The target was a DUF4327 domain-containing protein from Cyanophyceae, the cyanobacteria, and the sequence used may represent one domain of it.

Target sequence: MNTTIKYDIEVIKEEALQLVKKRLVNRQQPIYTLCKYIPHRDWVNFELELEKNEFLLRDRIIDLLNHESWEDDAGCI

Starting antibody Fv: VH: QVQLVQSGAEVKKPGASVKVSCKASGYTFTSYSIHWVRQAPGQGLEWVGWIMRHSGNTFYAQKFRGRVTMTRDTSISTAYMELSRLRSDDTAVYYCARGFEGEYGSDDIMDPWGRGTLVTVSS VL: QAVLTQPPSVSGAPGQRVTISCTGSSSNIGGDNFVHWYQQLPGTAPKLLIYENNNRPSGVPDRFSGSKSGTSASLAITGLQAEDEADYYCQSYDTSSRADVFGGGTQLTVL

In silico complex, binder last:
């Protein structure tokens, strides 16, 4: 028996960012809002991967995405 | 059909510990969180913490961290809350409640509740 | 002080309409978190009354309704009956403390 495909926290973050860019969700909304875009059978694995990385479904999407993830050279914060 | 049966009332002295049990029936125990909420006499409801569904990980309200431990035994569908270093202001009814998923995957809805367990802390 | 603010008491005559307010902040109700309502009859455990702002579980009469706007929520009870005399609590998730929070409770008296 294998468990070959699992959500990865980096995949979750990237998919969340794309949904924000498409204005399908808002950074201030709870992370569980993303469940609308995830097949129901994957919800347990999604929740467990979030929890492993210290996120709860009821935290905000902005918490998942971090404020400043990309910086220019020299002195960007 | 869904039921939460709690252990009986306890009388404790300050400094002691208490462990309250909550036996679930009528549903798949690990698919739903268990919340613990207390109510001091004549007062409102106060969230103590929860045991998360699936993983069984716990999170406690700041006020109780360091004094509370929540556990579960999935083989007998029973959750436990242990509170240590009891003080007189810990006198309260302690409820367990099942968290359940709403339409949007939220697990902070509490239904049903146990009858509550009165813990009295007195000298 | 309770994180969510409710009036300590409200009253109404049989057959009338009452509302119970629940006011929070941007870290809970105002952060698009759901509001849930519980009824606690004297000497009993709380019972779920309204979930996810405005849904009634099976067995709750349609004279109970909920709404949410901005940082506030409201429970409305129409056709007030003597058995509605109880304490009512709102609840939401607070993102700043990562804890569930309750209102202080509202005692409803039916006159």

The site combined a helical surface, including Y32, W43, V44, E47, L48, E51 and K52, with loops spanning Q28 to P30 and E54 to R60. Binder residues are marked HC (heavy chain) or LC (light chain), unmarked residues belong to the target, and numbering is sequential along each chain. All structures and effects on binding were computed predictions, presumably reasonable but never measured. Each trial was built on and compared with the reference, the best design up to that point.

## Trial 1: HC 35, 52, 104 and 105

HC H35->W/M52->W/Y104->W/G105->L reduced predicted binding. HC M52 had rested against E51 and L56, and HC Y104 against Y32 and K36, while the other two residues only grazed the target. The variant could not be placed reliably. Four enlargements at once may have crowded the interface.

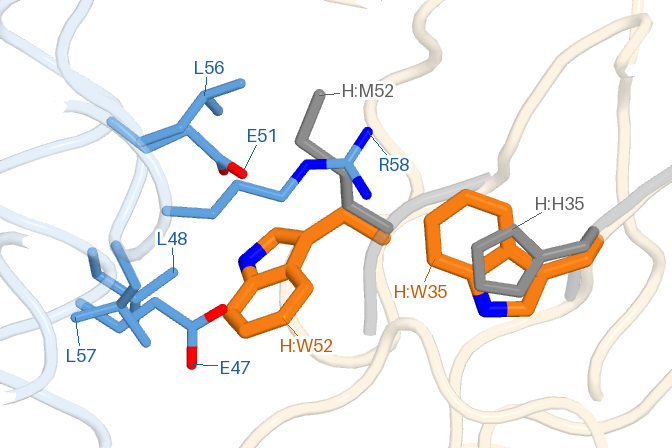
HC M52->W/H35->W is overlaid on the earlier pose near E47, E51, L56 and R58, with old side chains gray, new ones orange and target residues blue. Only one of the repeated predictions is pictured each time, with dashes for its possible hydrogen bonds; the text goes by what most predictions agree on, which may be fewer bonds.

## Trial 2: HC 57 and LC 33

With HC N57->K and LC N33->E, predicted binding was essentially unchanged, and the reference was retained. The lysine exchanged a hydrogen bond to E51 for a salt bridge with E54 and a hydrogen bond to the K52 backbone, while the glutamate settled against R58. Packing lost elsewhere, including that of HC Y104 against Y32, may have offset these gains.

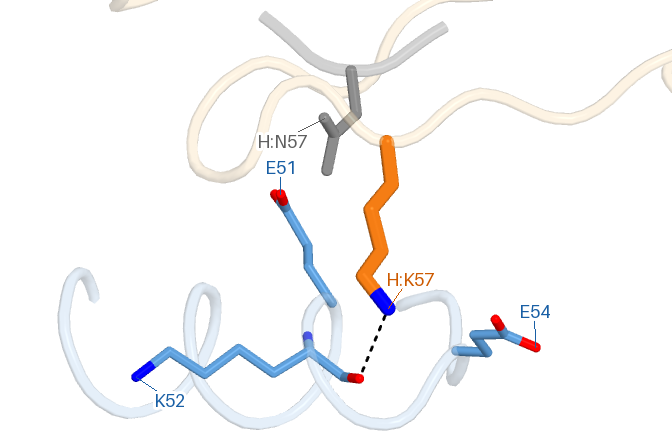
HC N57->K is shown with E51, K52 and E54.

## Trial 3: HC 53, 104 and 106, LC 93

HC R53->N/Y104->W/S106->M with LC Y93->E was inferior by the score. The mutations removed the arginine that paired with E47 and the LC tyrosine that lay against R58 and hydrogen-bonded to D59. They also enlarged two side chains beside Y32. No dependable pose emerged to show which change mattered.

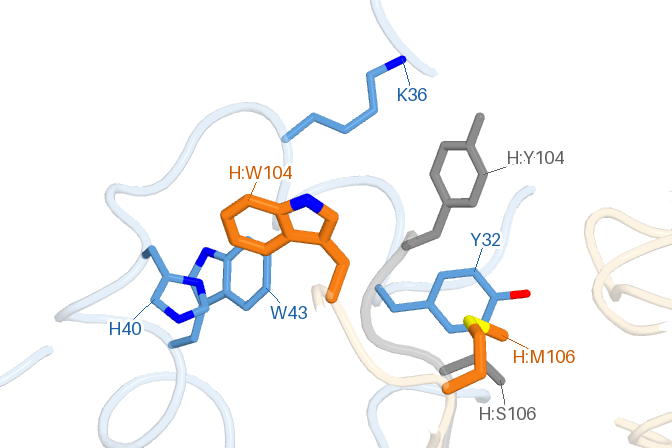
HC Y104->W/S106->M is overlaid on the earlier pose beside Y32, K36, H40 and W43.

## Trial 4: HC 54 and LC 97

Predicted binding fell with HC H54->Y and LC S97->L. The histidine had leaned on V44, whereas the serine had no consistent partner. Tyrosine may have fitted the helix poorly, but the variant's placement was too uncertain to tell.

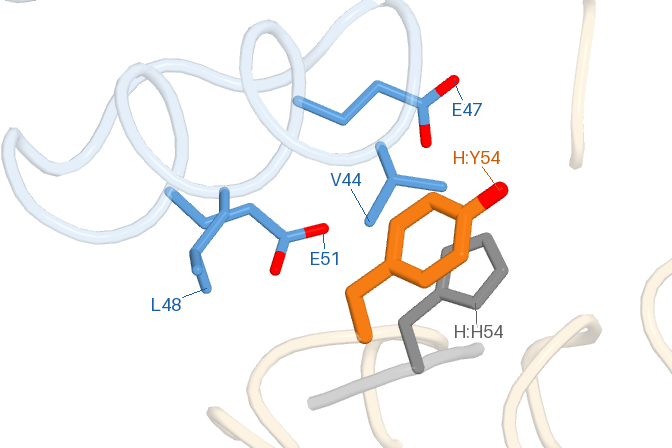
HC H54->Y is shown with V44, E47, L48 and E51.

## Trial 5: LC 31 and 98

The modelled interface deteriorated with LC G31->Q/R98->V, and no reliable pose remained. LC G31 had only brushed Q28, but LC R98 had formed a salt bridge with D59, hydrogen-bonded to the E54 backbone and lain against L56. Valine offers neither that reach nor those polar interactions, making the missing arginine the likelier cause.

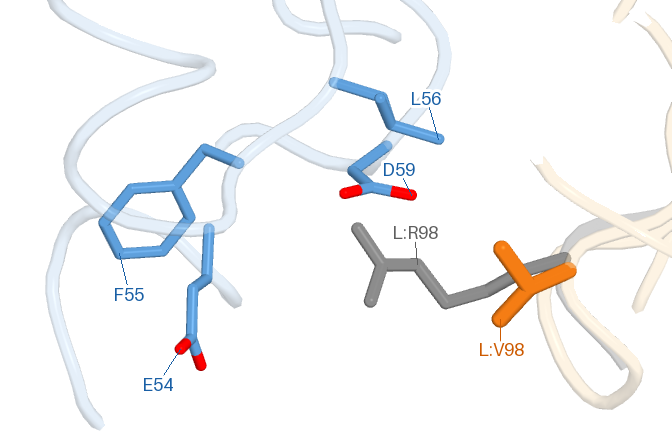
LC R98->V is overlaid on the earlier pose near E54, F55, L56 and D59.

## Trial 6: HC 104 and LC 32

HC Y104->G with LC D32->I scored as inferior, so the starting design remained the reference. Glycine removed the ring that had met Y32 and K36, plausibly a greater loss than the aspartate's glancing contact with Q29 and P30. The new binding arrangement was unresolved.

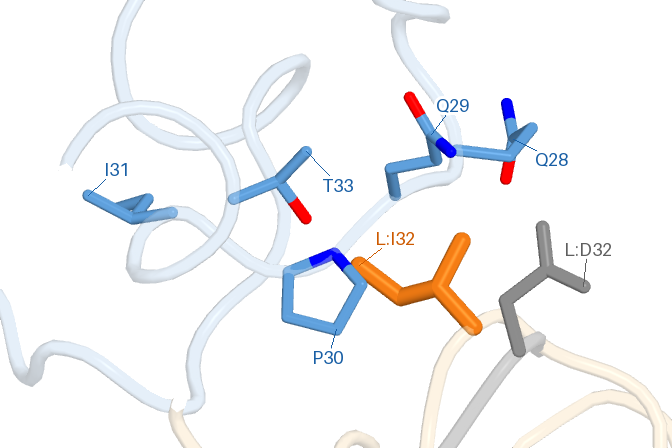
LC D32->I is overlaid on the earlier pose near Q28, Q29 and P30.

## Trial 7: HC 54, 55 and 57, LC 93

HC H54->L/S55->T/N57->K with LC Y93->W improved predicted binding and became the reference. Where histidine had met only V44, HC L54 spread across V44, E47, L48 and E51. HC T55 kept the hydrogen bond to E51 and added packing, and both new residues bonded to E51 through their backbones. HC K57 again reached E54 and the K52 backbone.

LC W93 gave up the tyrosine's bond to D59 but covered L56 as well as R58 and hydrogen-bonded to the R58 backbone. Fuller coverage of helix and loop probably helped, although no single mutation could be credited.

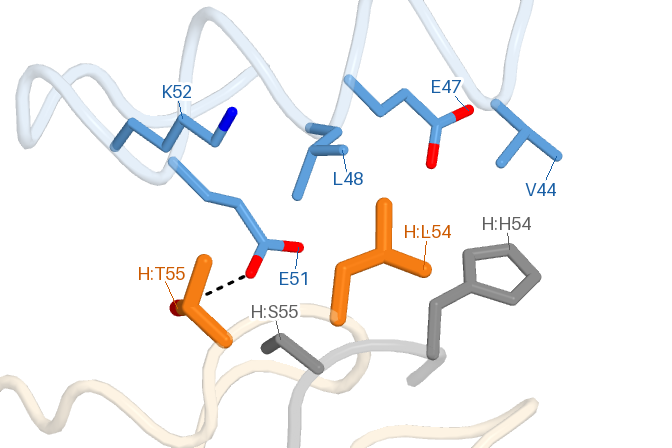
HC H54->L/S55->T is shown against V44, E47, L48, E51 and K52.

## Trial 8: HC 106 and 108

HC S106->R/D108->G was superior by the score and was carried forward. HC S106 had touched Y32, yet the arginine found no stable partner, and glycine surrendered the aspartate's salt bridge with R58. HC Y104 gained contact with W43, while other packing against Y32 and L57 disappeared. The contacts did not readily explain the improvement.

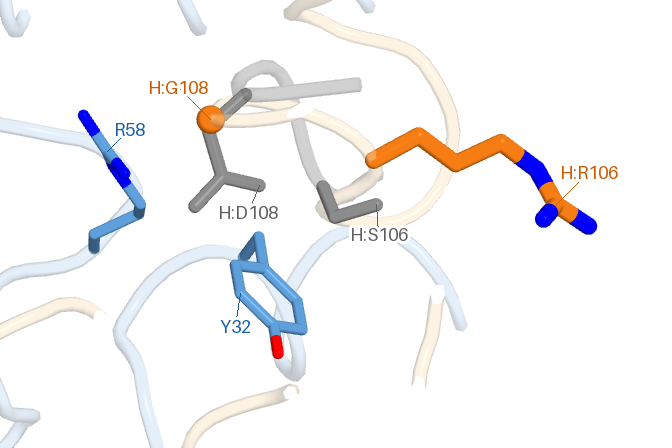
HC D108->G/S106->R is shown with Y32 and R58.

## Trial 9: HC 107 and LC 95

The modelled interface improved with HC D107->I and LC T95->V, and both entered the reference. The aspartate had rested on R58 alone, whereas isoleucine also reached Y32 and L57. Valine simply preserved threonine's contact with R60. A nonpolar side chain probably suited the aromatic and aliphatic surroundings of HC 107, though the mutations were not tested separately.

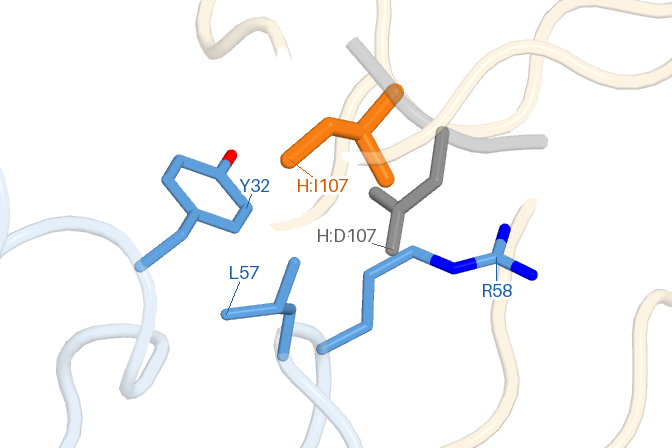
HC D107->I is shown among Y32, L57 and R58.

## Trial 10: HC 53, 102 and 103, LC 93

HC R53->H/G102->K/E103->N with LC W93->Q reduced predicted binding. HC K102 gained a salt bridge with E51 and HC N103 a hydrogen bond to E47, but the HC R53 bridge to E47 vanished. Glutamine met Y32 instead of holding L56 and R58. The pose shifted, and HC L54 lost E47 and L48. The new polar contacts apparently could not repay these losses.

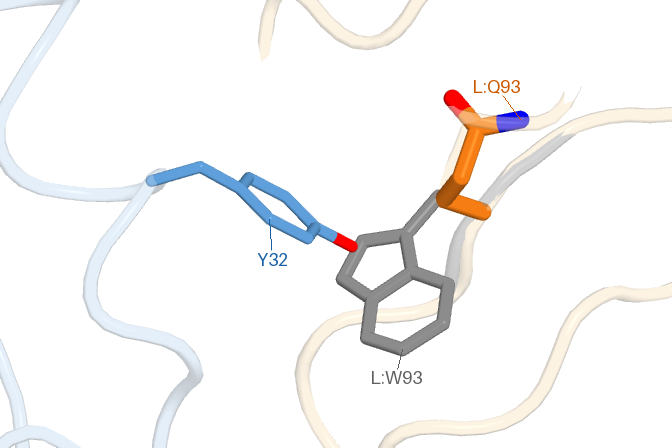
LC W93->Q is shown near Y32, with the old binder overlaid on the new pose.

## Trial 11: HC 54 and 57, LC 93 and 95

The variant HC L54->Y/K57->R with LC W93->Y/V95->S was inferior by the score. Both HC replacements kept their predecessors' contacts. LC Y93, however, lost L56 and the bond to the R58 backbone, and LC S95 only skimmed R60. The contacts thus suggested a looser LC hold on the loop.

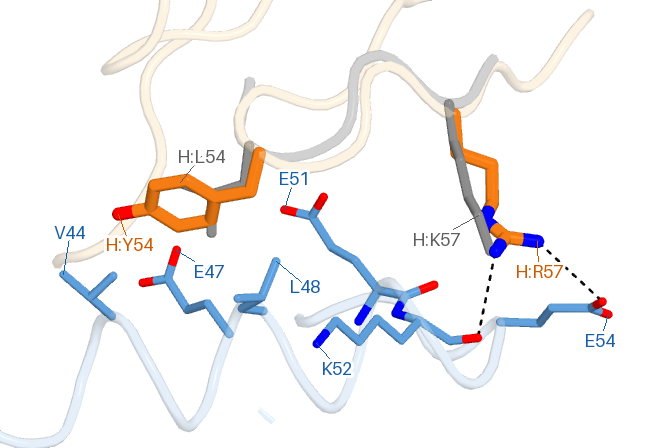
HC L54->Y/K57->R is shown with V44, E47, L48, E51, K52 and E54.

## Trial 12: HC 52, 55 and 104

Predicted binding improved with HC M52->L/T55->V/Y104->I, giving a new reference. Leucine kept E51 but released L56, which HC W50 took up. Valine lost threonine's side-chain hydrogen bond to E51 while retaining the backbone bond, and the backbones of HC L54 and HC G56 also engaged that glutamate. HC I104 touched both Y32 and W43, where tyrosine had by then touched only W43.

Backbone groups may have made the threonine hydroxyl dispensable. HC E101 also ceased to lie close to E51, possibly easing repulsion.

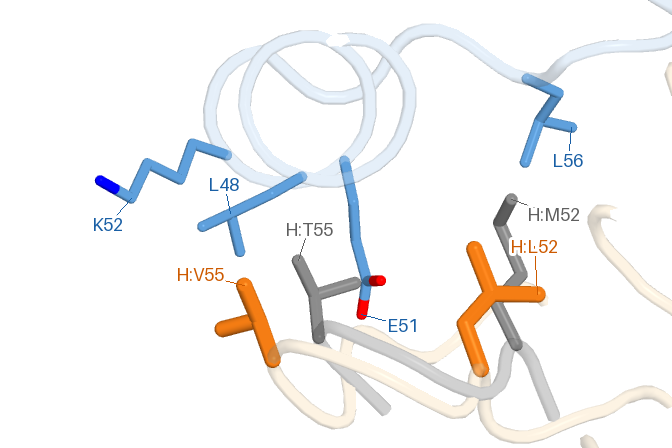
HC T55->V/M52->L is shown with L48, E51, K52 and L56.

## Trial 13: HC 53, 55 and 107

With HC R53->H/V55->A/I107->V, the modelled interface deteriorated. Alanine and valine kept the same partners as the larger residues they replaced, but histidine, shorter than arginine and mostly uncharged, scarcely reached E47. The lost salt bridge was the most evident explanation, although thinner packing may have contributed.

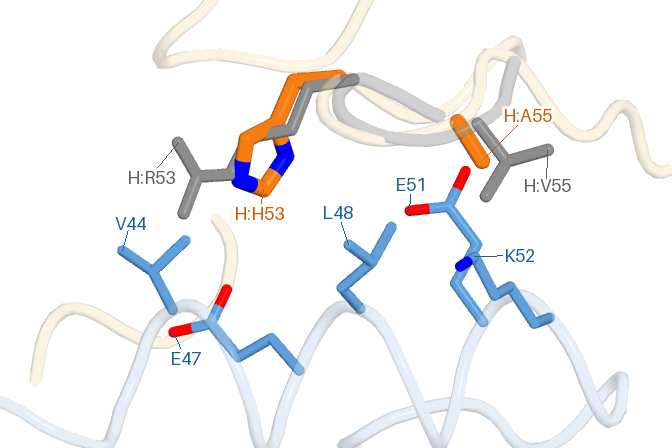
HC V55->A/R53->H is shown with V44, E47, L48, E51 and K52.

## Trial 14: HC 53 and 104

HC R53->S/I104->F greatly reduced predicted binding. Phenylalanine kept Y32 and W43 and added K36, but serine made no lasting contact in place of the E47 salt bridge. HC L52 also lost E51, and HC L54 lost E47 and L48. Either mutation could have loosened this stretch from the helix.

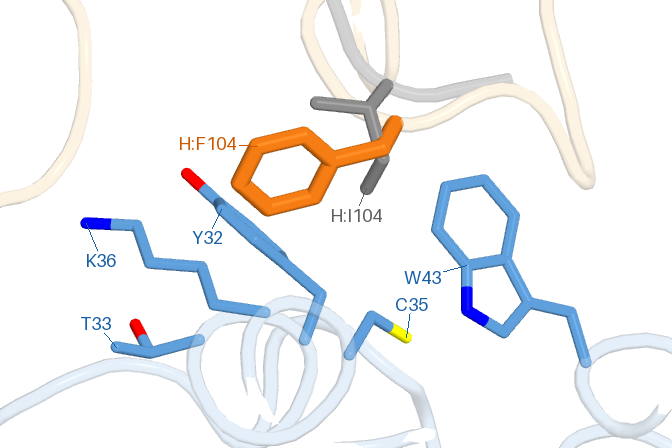
HC I104->F is shown near Y32, K36 and W43.

## Trial 15: HC 52 and 57, LC 93

HC L52->I/K57->R with LC W93->F proved inferior by the score. Isoleucine still met E51, and arginine kept the E54 salt bridge while adding bonds to the target backbone. Phenylalanine covered L56 and R58 but, lacking tryptophan's ring NH, lost the hydrogen bond to the R58 backbone. That loss may have outweighed the added HC contacts.

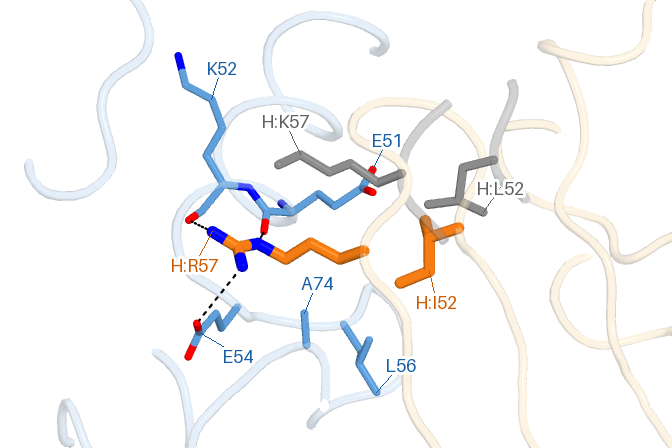
HC K57->R/L52->I is shown near E51, K52, E54 and L56.

## What the predictions favored

The best design came from trial 12 and was far superior to the start by the score, with a confidently modelled interface. It carried HC M52->L/H54->L/S55->V/N57->K/Y104->I/S106->R/D107->I/D108->G and LC Y93->W/T95->V.

Final sequence: VH: QVQLVQSGAEVKKPGASVKVSCKASGYTFTSYSIHWVRQAPGQGLEWVGWILRLVGKTFYAQKFRGRVTMTRDTSISTAYMELSRLRSDDTAVYYCARGFEGEIGRIGIMDPWGRGTLVTVSS VL: QAVLTQPPSVSGAPGQRVTISCTGSSSNIGGDNFVHWYQQLPGTAPKLLIYENNNRPSGVPDRFSGSKSGTSASLAITGLQAEDEADYYCQSWDVSSRADVFGGGTQLTVL

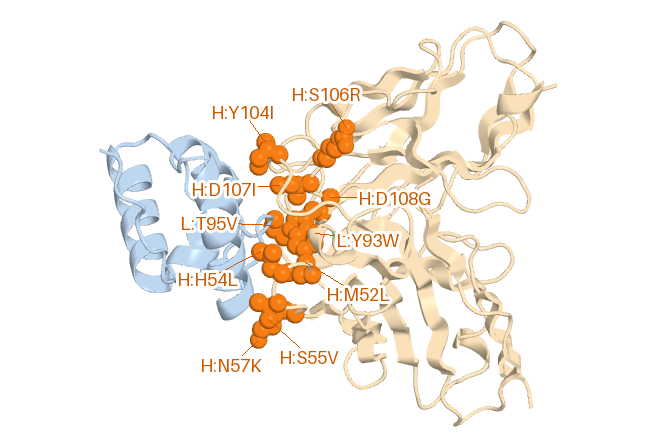
The final complex is shown with the target pale blue, the binder pale orange and side chains that differ from the start as orange spheres.

Along the acidic helix and the adjoining loop, the predictions favored positive charges amid aliphatic packing: arginine at HC 53 for E47, lysine at HC 57 for E54, leucines at HC 52 and 54, and valine at HC 55. Backbone groups from HC 54 to 57 held E51. Isoleucines at HC 104 and 107 suited the patch around Y32. Further along the loop, the favored arrangement used tryptophan at LC 93 for both packing and a backbone hydrogen bond, valine at LC 95 against R60, and salt bridges from LC R98 to D59 and LC D100 to R58.

Because mutations always came in groups, each preference remained an inference. The predictions argued against replacing HC R53, LC W93 or LC R98, against tyrosine at HC 54 or arginine at HC 57, and against either glycine or a bulky aromatic replacement at HC 104.